# Nanobody design review: Surface-adhesin protein E-like domain

The target is a Surface-adhesin protein E-like domain-containing protein from Betaproteobacteria.

Target sequence: MPTNAPNVVYAIDFDSLERQGDVVRFRDKLTYRVPDRTDSASGRLIKEKHMRRVMQCDRHMQGLLSGALYSDDGHMIEQVSFNAEQLVMSAIPAGSLAEFELNLVCSQPAKATPSANSAQP

Starting nanobody: QVQLVESGGGLVQAGGSLRLSCGASGTTLSNYLSGWYRQASGKQRELVASIFFNGSTDYADSVKGRFTISRDNAKNTVYLQMNSLKPEDTAVYYCKALVNEGGDLYDYWGQGTQVTVSS

Backbone model:
């Protein structure tokens, strides 16, 4: 995503952050200050997107565990969830929103005691 | 620019069959999730069938055993095979795709195709 993406404000719920080795799971919210997309089915203006994401910090990969779209009056327009077999992991493009979030969530300290199974240089 | 275009709708007798197609440009339909929705006059749009990236499928209870969703990745096309059609299947059928664009989540809709089932 370009650095001048239109009015997207993202918020990461760091209290939701769960880390297991290279994998981090967390919730985030995207808010459009000046939303310009309308959901065709409901006719509602899309204001916020709430996601639960998984990222692989060393591999620079991301996946969506669930997502929900909300209108400017707070009604849920749509929600989706993916089980383990349906999960899509894809590369994180340079300069994208996903890369900005990767850098933030992966810079958090690894949890607690290092284990013998931790693979790290 | 993403565009979804449905085709294959029409008038059919009860008990008949139709095959709907949804072609996409500007994105791949194998991204996250594609599906078919329908909207009968005066009603809200409802999910009919969906197909995930891995090929698994889900169906509304009202169409299970009669409808089959499939995808041809080479043609970037999703299909809905509708068998044993009933008058209550009459609706405008819409194709939808859910795509990830750089960590942002977008849904895209087609224009719809009318299916009319007469008794």
């Amino acid at each position: 995503m370009p650095t001048n993406a239109p009015n997207v404000v993202y918020a990461i719920d760091f209290d939701s952050l769960e880390r297991q080795g290279d994998v981090v799971r967390f919730r985030d919210k995207l808010t459009y200050r000046v939303p310009d997309r309308t959901d065709s089915a409901s006719g509602r203006l899309i204001k916020e997107k709430h996601m639960r994401r998984v990222m692989q910090c060393d591999r620079h990969m991301q996946g969506l565990l669930s997502g929900a779209l909300y209108s400017d009056d707070g009604h849920m327009i749509e929600q989706v969830s993916f089980n383990a077999e349906q999960l899509v992991m894809s590369a994180i493009p340079a300069g994208s929103l996903a890369e900005f979030e990767l850098n933030l969530v992966c810079s958090q300290p690894a949890k607690a005691t290092p284990s013998a199974n931790s693979a790290q240089p | 620019q993403v565009q979804l275009v449905e085709s294959g709708g029409g008038l059919v007798q009860a008990g008949g069959s139709l095959r709907l197609s949804c072609g996409a440009s500007g994105t791949t339909l194998s991204n996250y999730l594609s599906g078919w929705y329908r909207q009968a006059s005066g009603k809200q749009r409802e999910l009919v069938a969906s197909i995930f990236f891995n090929g698994s499928t889900d169906y509304a209870d009202s169409v299970k055993g009669r409808f089959t969703i499939s995808r041809d990745n080479a043609k970037n096309t999703v299909y809905l095979q509708m068998n044993s059609l009933k008058p209550e299947d009459t609706a405008v059928y819409y194709c939808k795709a859910l795509v990830n664009e750089g960590g942002d989540l977008y849904d895209y809709w087609g224009q719809g195709t009318q299916v009319t089932v007469s008794s």

Every structure and binding outcome here is a prediction, with no measurement behind it.

## CDR3 and its neighbours in CDR1 and CDR2

I'd call N54S+G103V a heavy loser for predicted binding against the starting design. In CDR2, N54 hydrogen-bonds to the backbone of target E85 and rests against target E85 and Q86, which the shorter serine only grazes. In CDR3, V103 adds contact with target Y10, L97, A98 and E101, while binder G102 loses its backbone hydrogen bonds to target L97 and A98. Neither mutation can be blamed alone. The start remains the parent, the best design so far.

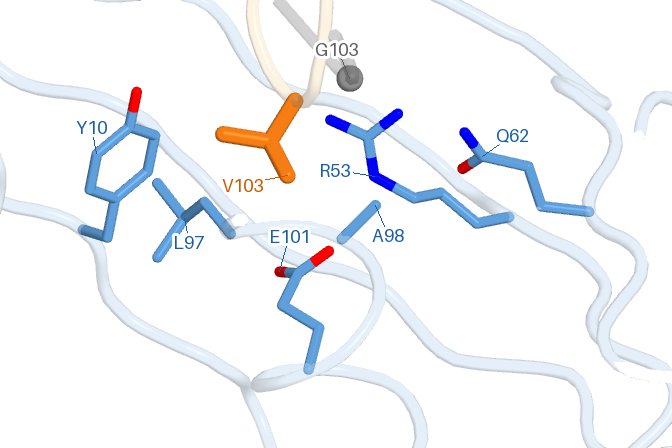
G103V near target Y10, R53, L97, A98 and E101, with the old side chain gray, the new one orange and target residues blue. In every panel, a dashed line is a polar contact in that particular model; the text counts only contacts that most of the models share.

When Y32K+G103V+L105F is introduced into the parent, predicted binding improves. In CDR3, F105 keeps leucine's backbone hydrogen bond to target K49 and its contact with target L64, and spreads over target K49, M51, G67, A68 and L69. V103 meets target Y10, L97 and A98, retaining the backbone bond to target R53. This added burial probably outweighs the cost in CDR1, where K32 gives up tyrosine's contacts with target L64, F82 and V88. Binder G102 loses the same bonds as before, though it gains one to target Q62, so suspicion for the earlier drop shifts toward N54S. This mutant becomes the parent.

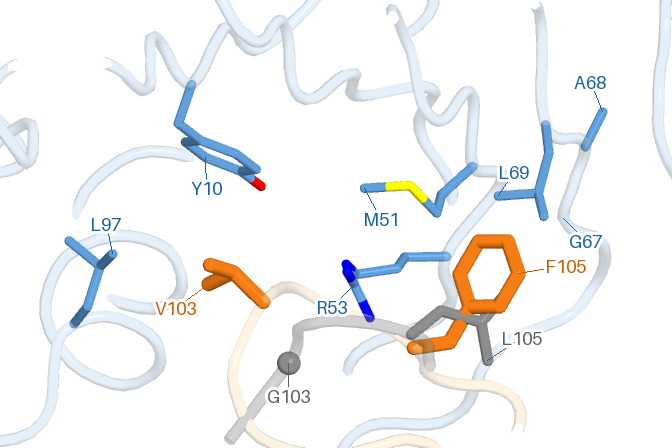
L105F and G103V among target Y10, M51, R53, G67, A68, L69 and L97.

With S56L+D104K, this binder is predicted to grip the target far worse. Leucine cannot reproduce the hydrogen bond from S56 in CDR2 to target Q86. D104 in CDR3 forms a salt bridge with target K49, which a lysine would likely repel. The mutant cannot be placed reliably, so both explanations rest on the parent's contacts.

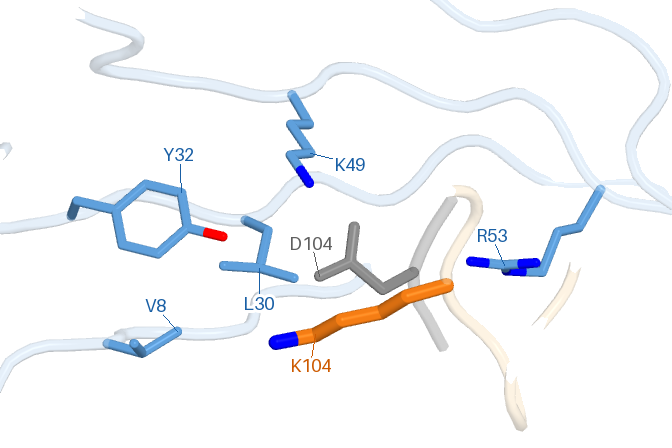
D104K, overlaid on the parent's pose, near target L30, Y32, K49 and R53.

I'd call F52L+N100K+F105N a loser for predicted binding by a wide margin. No dependable complex emerges. In the parent, F52 in CDR2 lies against target F82 and Q86, and N100 in CDR3 touches target L64. Small, polar asparagine seems a poor cover for the largely nonpolar patch under F105, but any of these mutations may contribute.

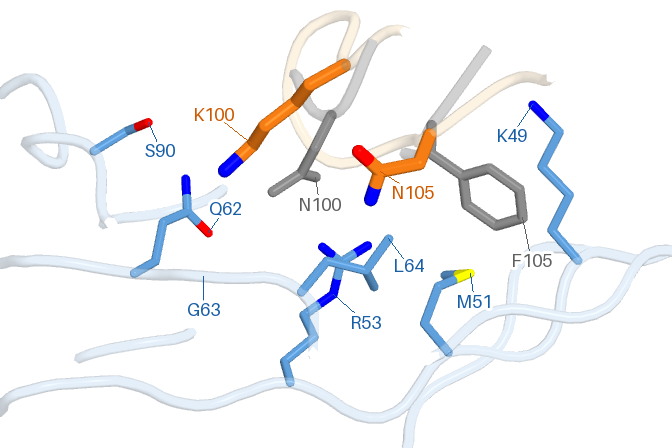
F105N and N100K near target K49, M51, R53, Q62 and L64.

When F53W+L98A+F105L is introduced into the parent, computed binding declines sharply. The binding mode is uncertain. Tryptophan adds bulk where F53 in CDR2 meets target V88, while the smaller CDR3 side chains probably withdraw from target V80 at position 98 and from the patch around target M51 at position 105.

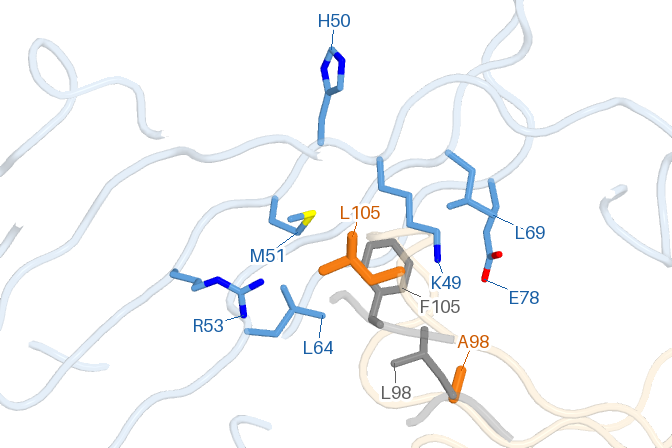
F105L and L98A, overlaid on the parent's pose, near target K49, M51, L64, L69 and E78.

With F52L+D104M+Y106W, this binder is expected to grip much worse. Methionine cannot make the salt bridge to target K49, and leucine removes the ring that meets target F82. Y106 in CDR3 only brushes target K49, so it has little contact to lose. Without a trustworthy structure, these remain possible causes.

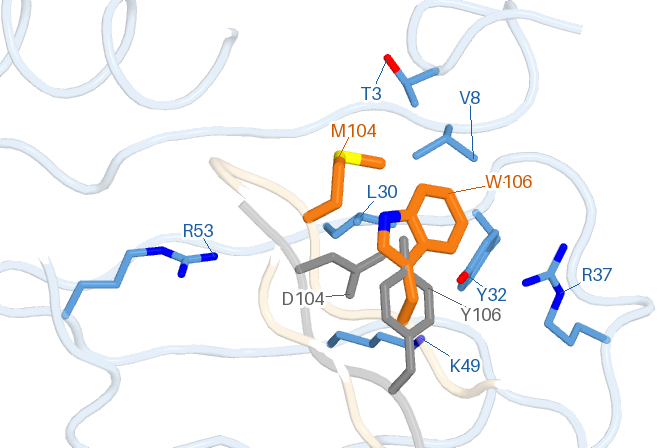
D104M and Y106W near target L30, Y32, R37 and K49.

## The target surface from E78 to V88

I'd call L33S+N100Y a major loser for modelled binding. In CDR1, position 33 trades nonpolar contact with target F82 for hydrogen bonds to target E78, and Y100 reaches target F82 as well as L64. The nanobody also sits differently, so the new contacts are not simple additions to the parent's interface.

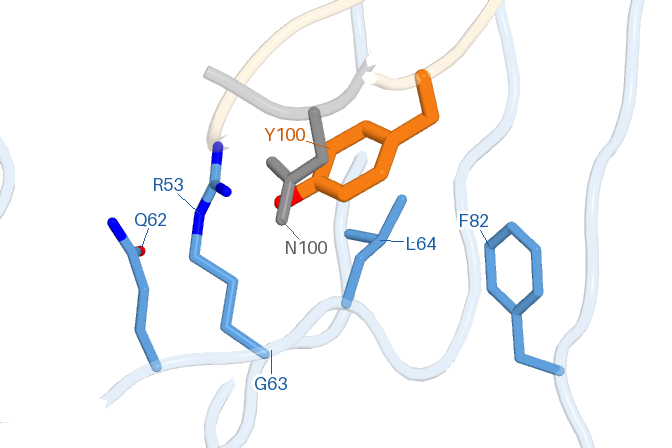
N100Y near target R53, Q62, L64 and F82.

When F53D+Y106F enters the parent, predicted binding falls steeply. Position 53 leaves target V88 for F82, and binder L98 loses target V80, although binder L33 picks it up. F106 skims target K49 just as tyrosine does. The likelier cause is therefore the carboxylate at 53, which is costly to strip of water beside nonpolar side chains.

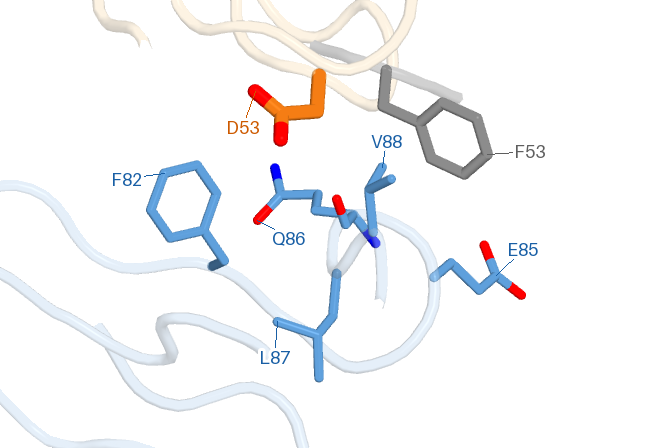
F53D near target F82, E85, Q86 and V88.

With L98R+V103A, the predicted grip is about the same. R98 keeps contact with target V80 and adds a salt bridge to target E78 and a hydrogen bond to the backbone of target G67. A103 still meets target Y10, L97 and R53 but no longer reaches target A98. Gain and loss may cancel, or both may be small. The parent stays.

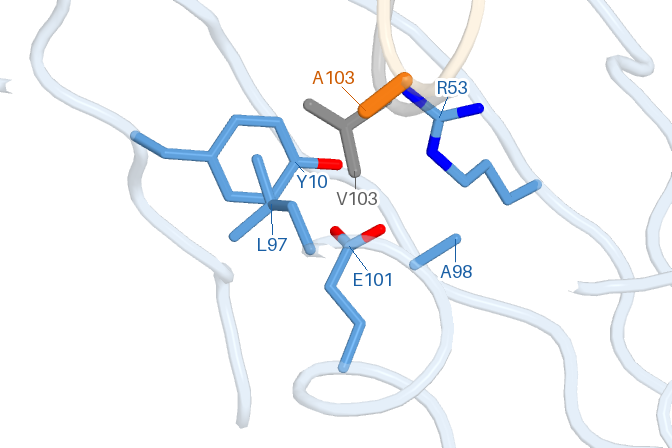
V103A near target Y10, R53, L97 and A98.

## The CDR2 face and the middle of CDR3

I'd call F52I+N54F+F105L a severe loser for computed binding. The mutations remove the rings beside target F82 and M51, along with the amide that bonds to the backbone of target E85. Each is a plausible cost, but the complex is too uncertain to tell them apart.

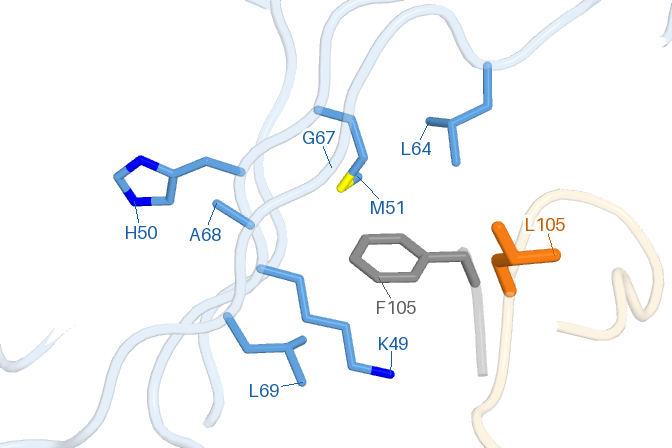
F105L, overlaid on the parent's pose, near target K49, M51, L64 and L69.

When S56Y+D104N is introduced into the parent, modelled binding declines. Y56 loses serine's hydrogen bond and hardly reaches target Q86. N104 stays against target L30 and hydrogen-bonds to target Y32 and K49, but has no charge for a salt bridge. Keeping aspartate's shape may explain why this mutant suffers less than those with lysine or methionine here, though the accompanying mutations differ.

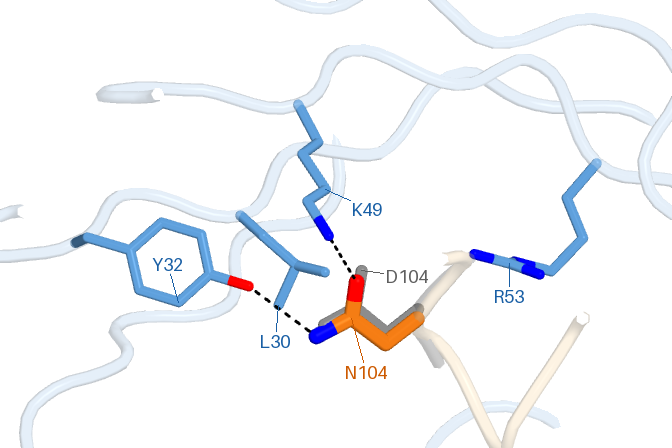
D104N near target L30, Y32, K49 and R53.

With L33I+F52H+F53L, the expected grip is far worse. In the parent, these positions together cover target F82, Q86 and V88. A more polar ring at 52, no ring at 53 and altered branching at 33 may spoil that fit, although no reliable placement is available to confirm it.

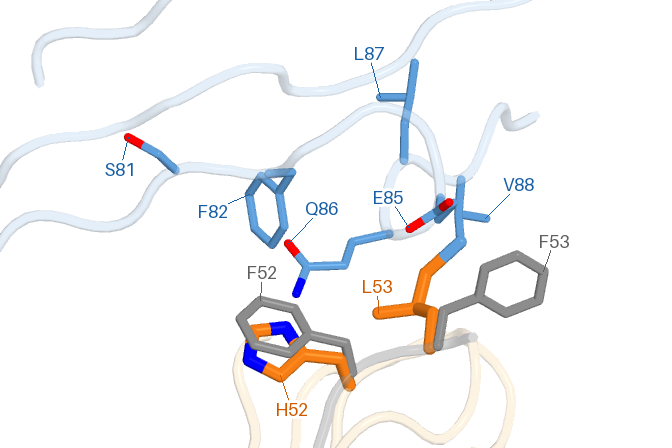
F53L and F52H near target F82, E85, Q86 and V88.

I'd call F52L+S56L+V103G a big loser for predicted binding. Where the mutant sits is unresolved. Glycine removes the side chain lying against target Y10, L97 and A98, and CDR2 loses both a ring and a hydroxyl beside target Q86, so separate parts of the interface probably weaken together.

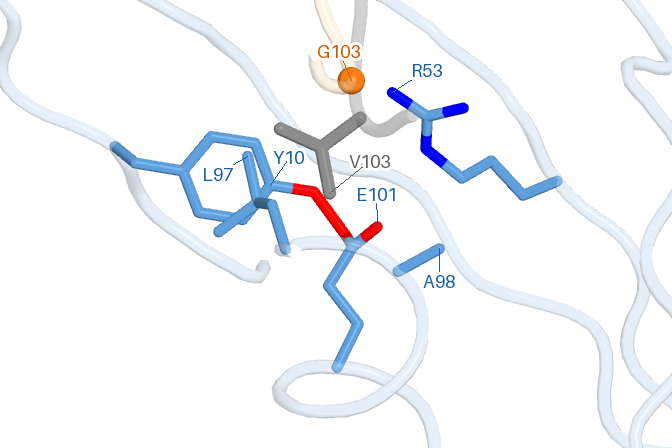
V103G near target Y10, R53, L97 and A98.

## CDR1 and the flanks of the CDR3 contact

When K32L+G102D is introduced into the parent, predicted binding improves. K32 has no lasting partner, whereas L32 recovers the contacts with target F82 and V88 that the starting tyrosine makes, although binder L33 lets go of target F82. D102 keeps the backbone bond to target Q62 and hydrogen-bonds to the backbone of target L97 and A98. These lie at the start of a helix, where exposed NH groups typically suit a carboxylate. Either mutation could supply the gain, and both pass into the new parent.

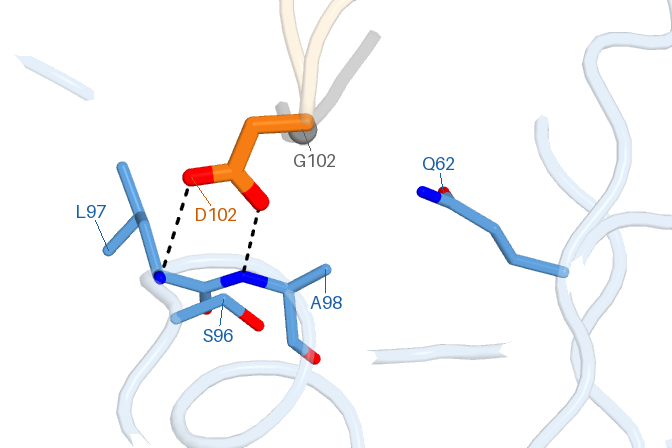
G102D near target Q62, S96, L97 and A98.

With L32I+F52Q+Y106E, the computed grip is much worse. I32 loses target V88, and Q52 loses target F82 while keeping Q86. E106 gains salt bridges to target R37 and K49, but binder D104 loses a hydrogen bond to target Y32. The new charge pairs apparently cannot repay those losses.

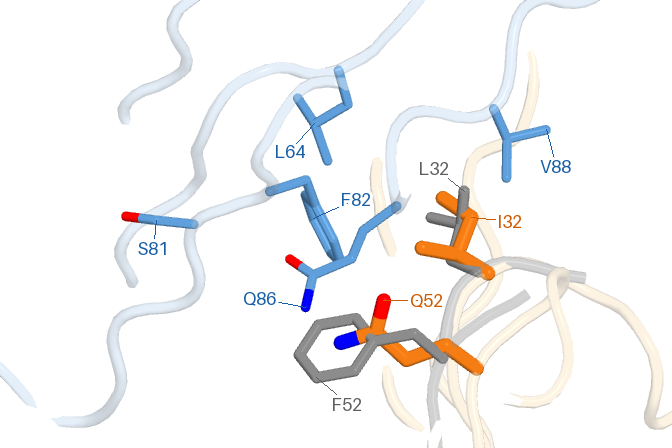
F52Q and L32I near target L64, F82, Q86 and V88.

I'd call L29F+F53R+Y106D a loser for predicted binding. Position 29 in CDR1 makes no stable target contact with either side chain. R53 in the binder still touches target V88, but brings a charge to a nonpolar spot. D106 pairs with target R37 and K49, and binder D104 again loses its bond to target Y32. An acid at 106 may disturb that neighbour, though the contacts do not single out a cause.

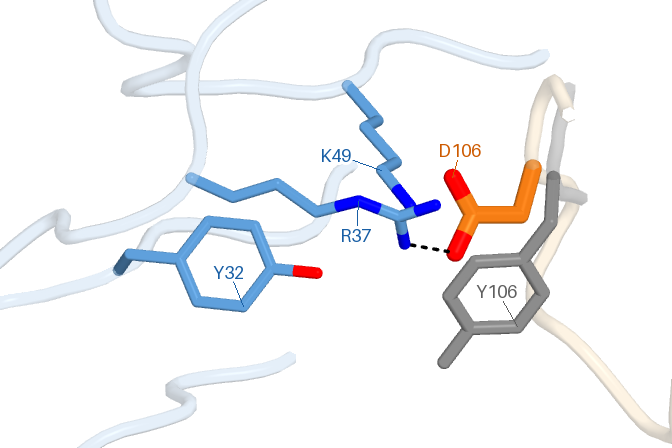
Y106D near target Y32, R37 and K49.

## The interface as a whole

The best design is the start with Y32L+G102D+G103V+L105F. It is predicted to bind far better than the starting nanobody, through a confidently modelled interface.

Final nanobody: QVQLVESGGGLVQAGGSLRLSCGASGTTLSNLLSGWYRQASGKQRELVASIFFNGSTDYADSVKGRFTISRDNAKNTVYLQMNSLKPEDTAVYYCKALVNEDVDFYDYWGQGTQVTVSS

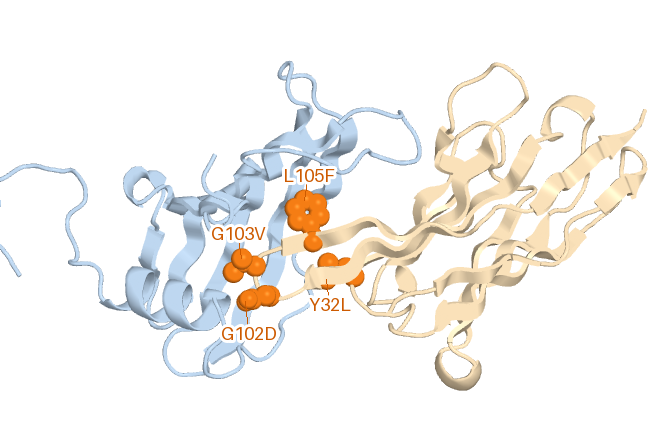
The final complex, with the target pale blue, the binder pale orange and side chains that differ from the start as orange spheres.

Because every mutant combines mutations, the preferences at single positions are inferences. In CDR3, the predictions favor aspartate at 102 for the backbone of target L97 and A98, a small nonpolar side chain at 103 beside target Y10, aspartate at 104 for target K49, and phenylalanine at 105 over target M51, L64 and L69. Position 98 appears to accept leucine or arginine against target V80. Binder K96, paired with target E78, and framework R45 and W109, beside target S40 and A41, also make contacts but are untested.

Around target F82 and V88, the predictions favor leucine at binder position 32 and phenylalanines at 52 and 53, with binder N54 and S56 hydrogen-bonding to target E85 and Q86. They argue against replacing F52, putting a charge at 53, adding bulk at 56, removing the charge at 104 or shrinking F105. Acids at 106 form salt bridges, but neither mutant carrying one is predicted to bind as well as its parent.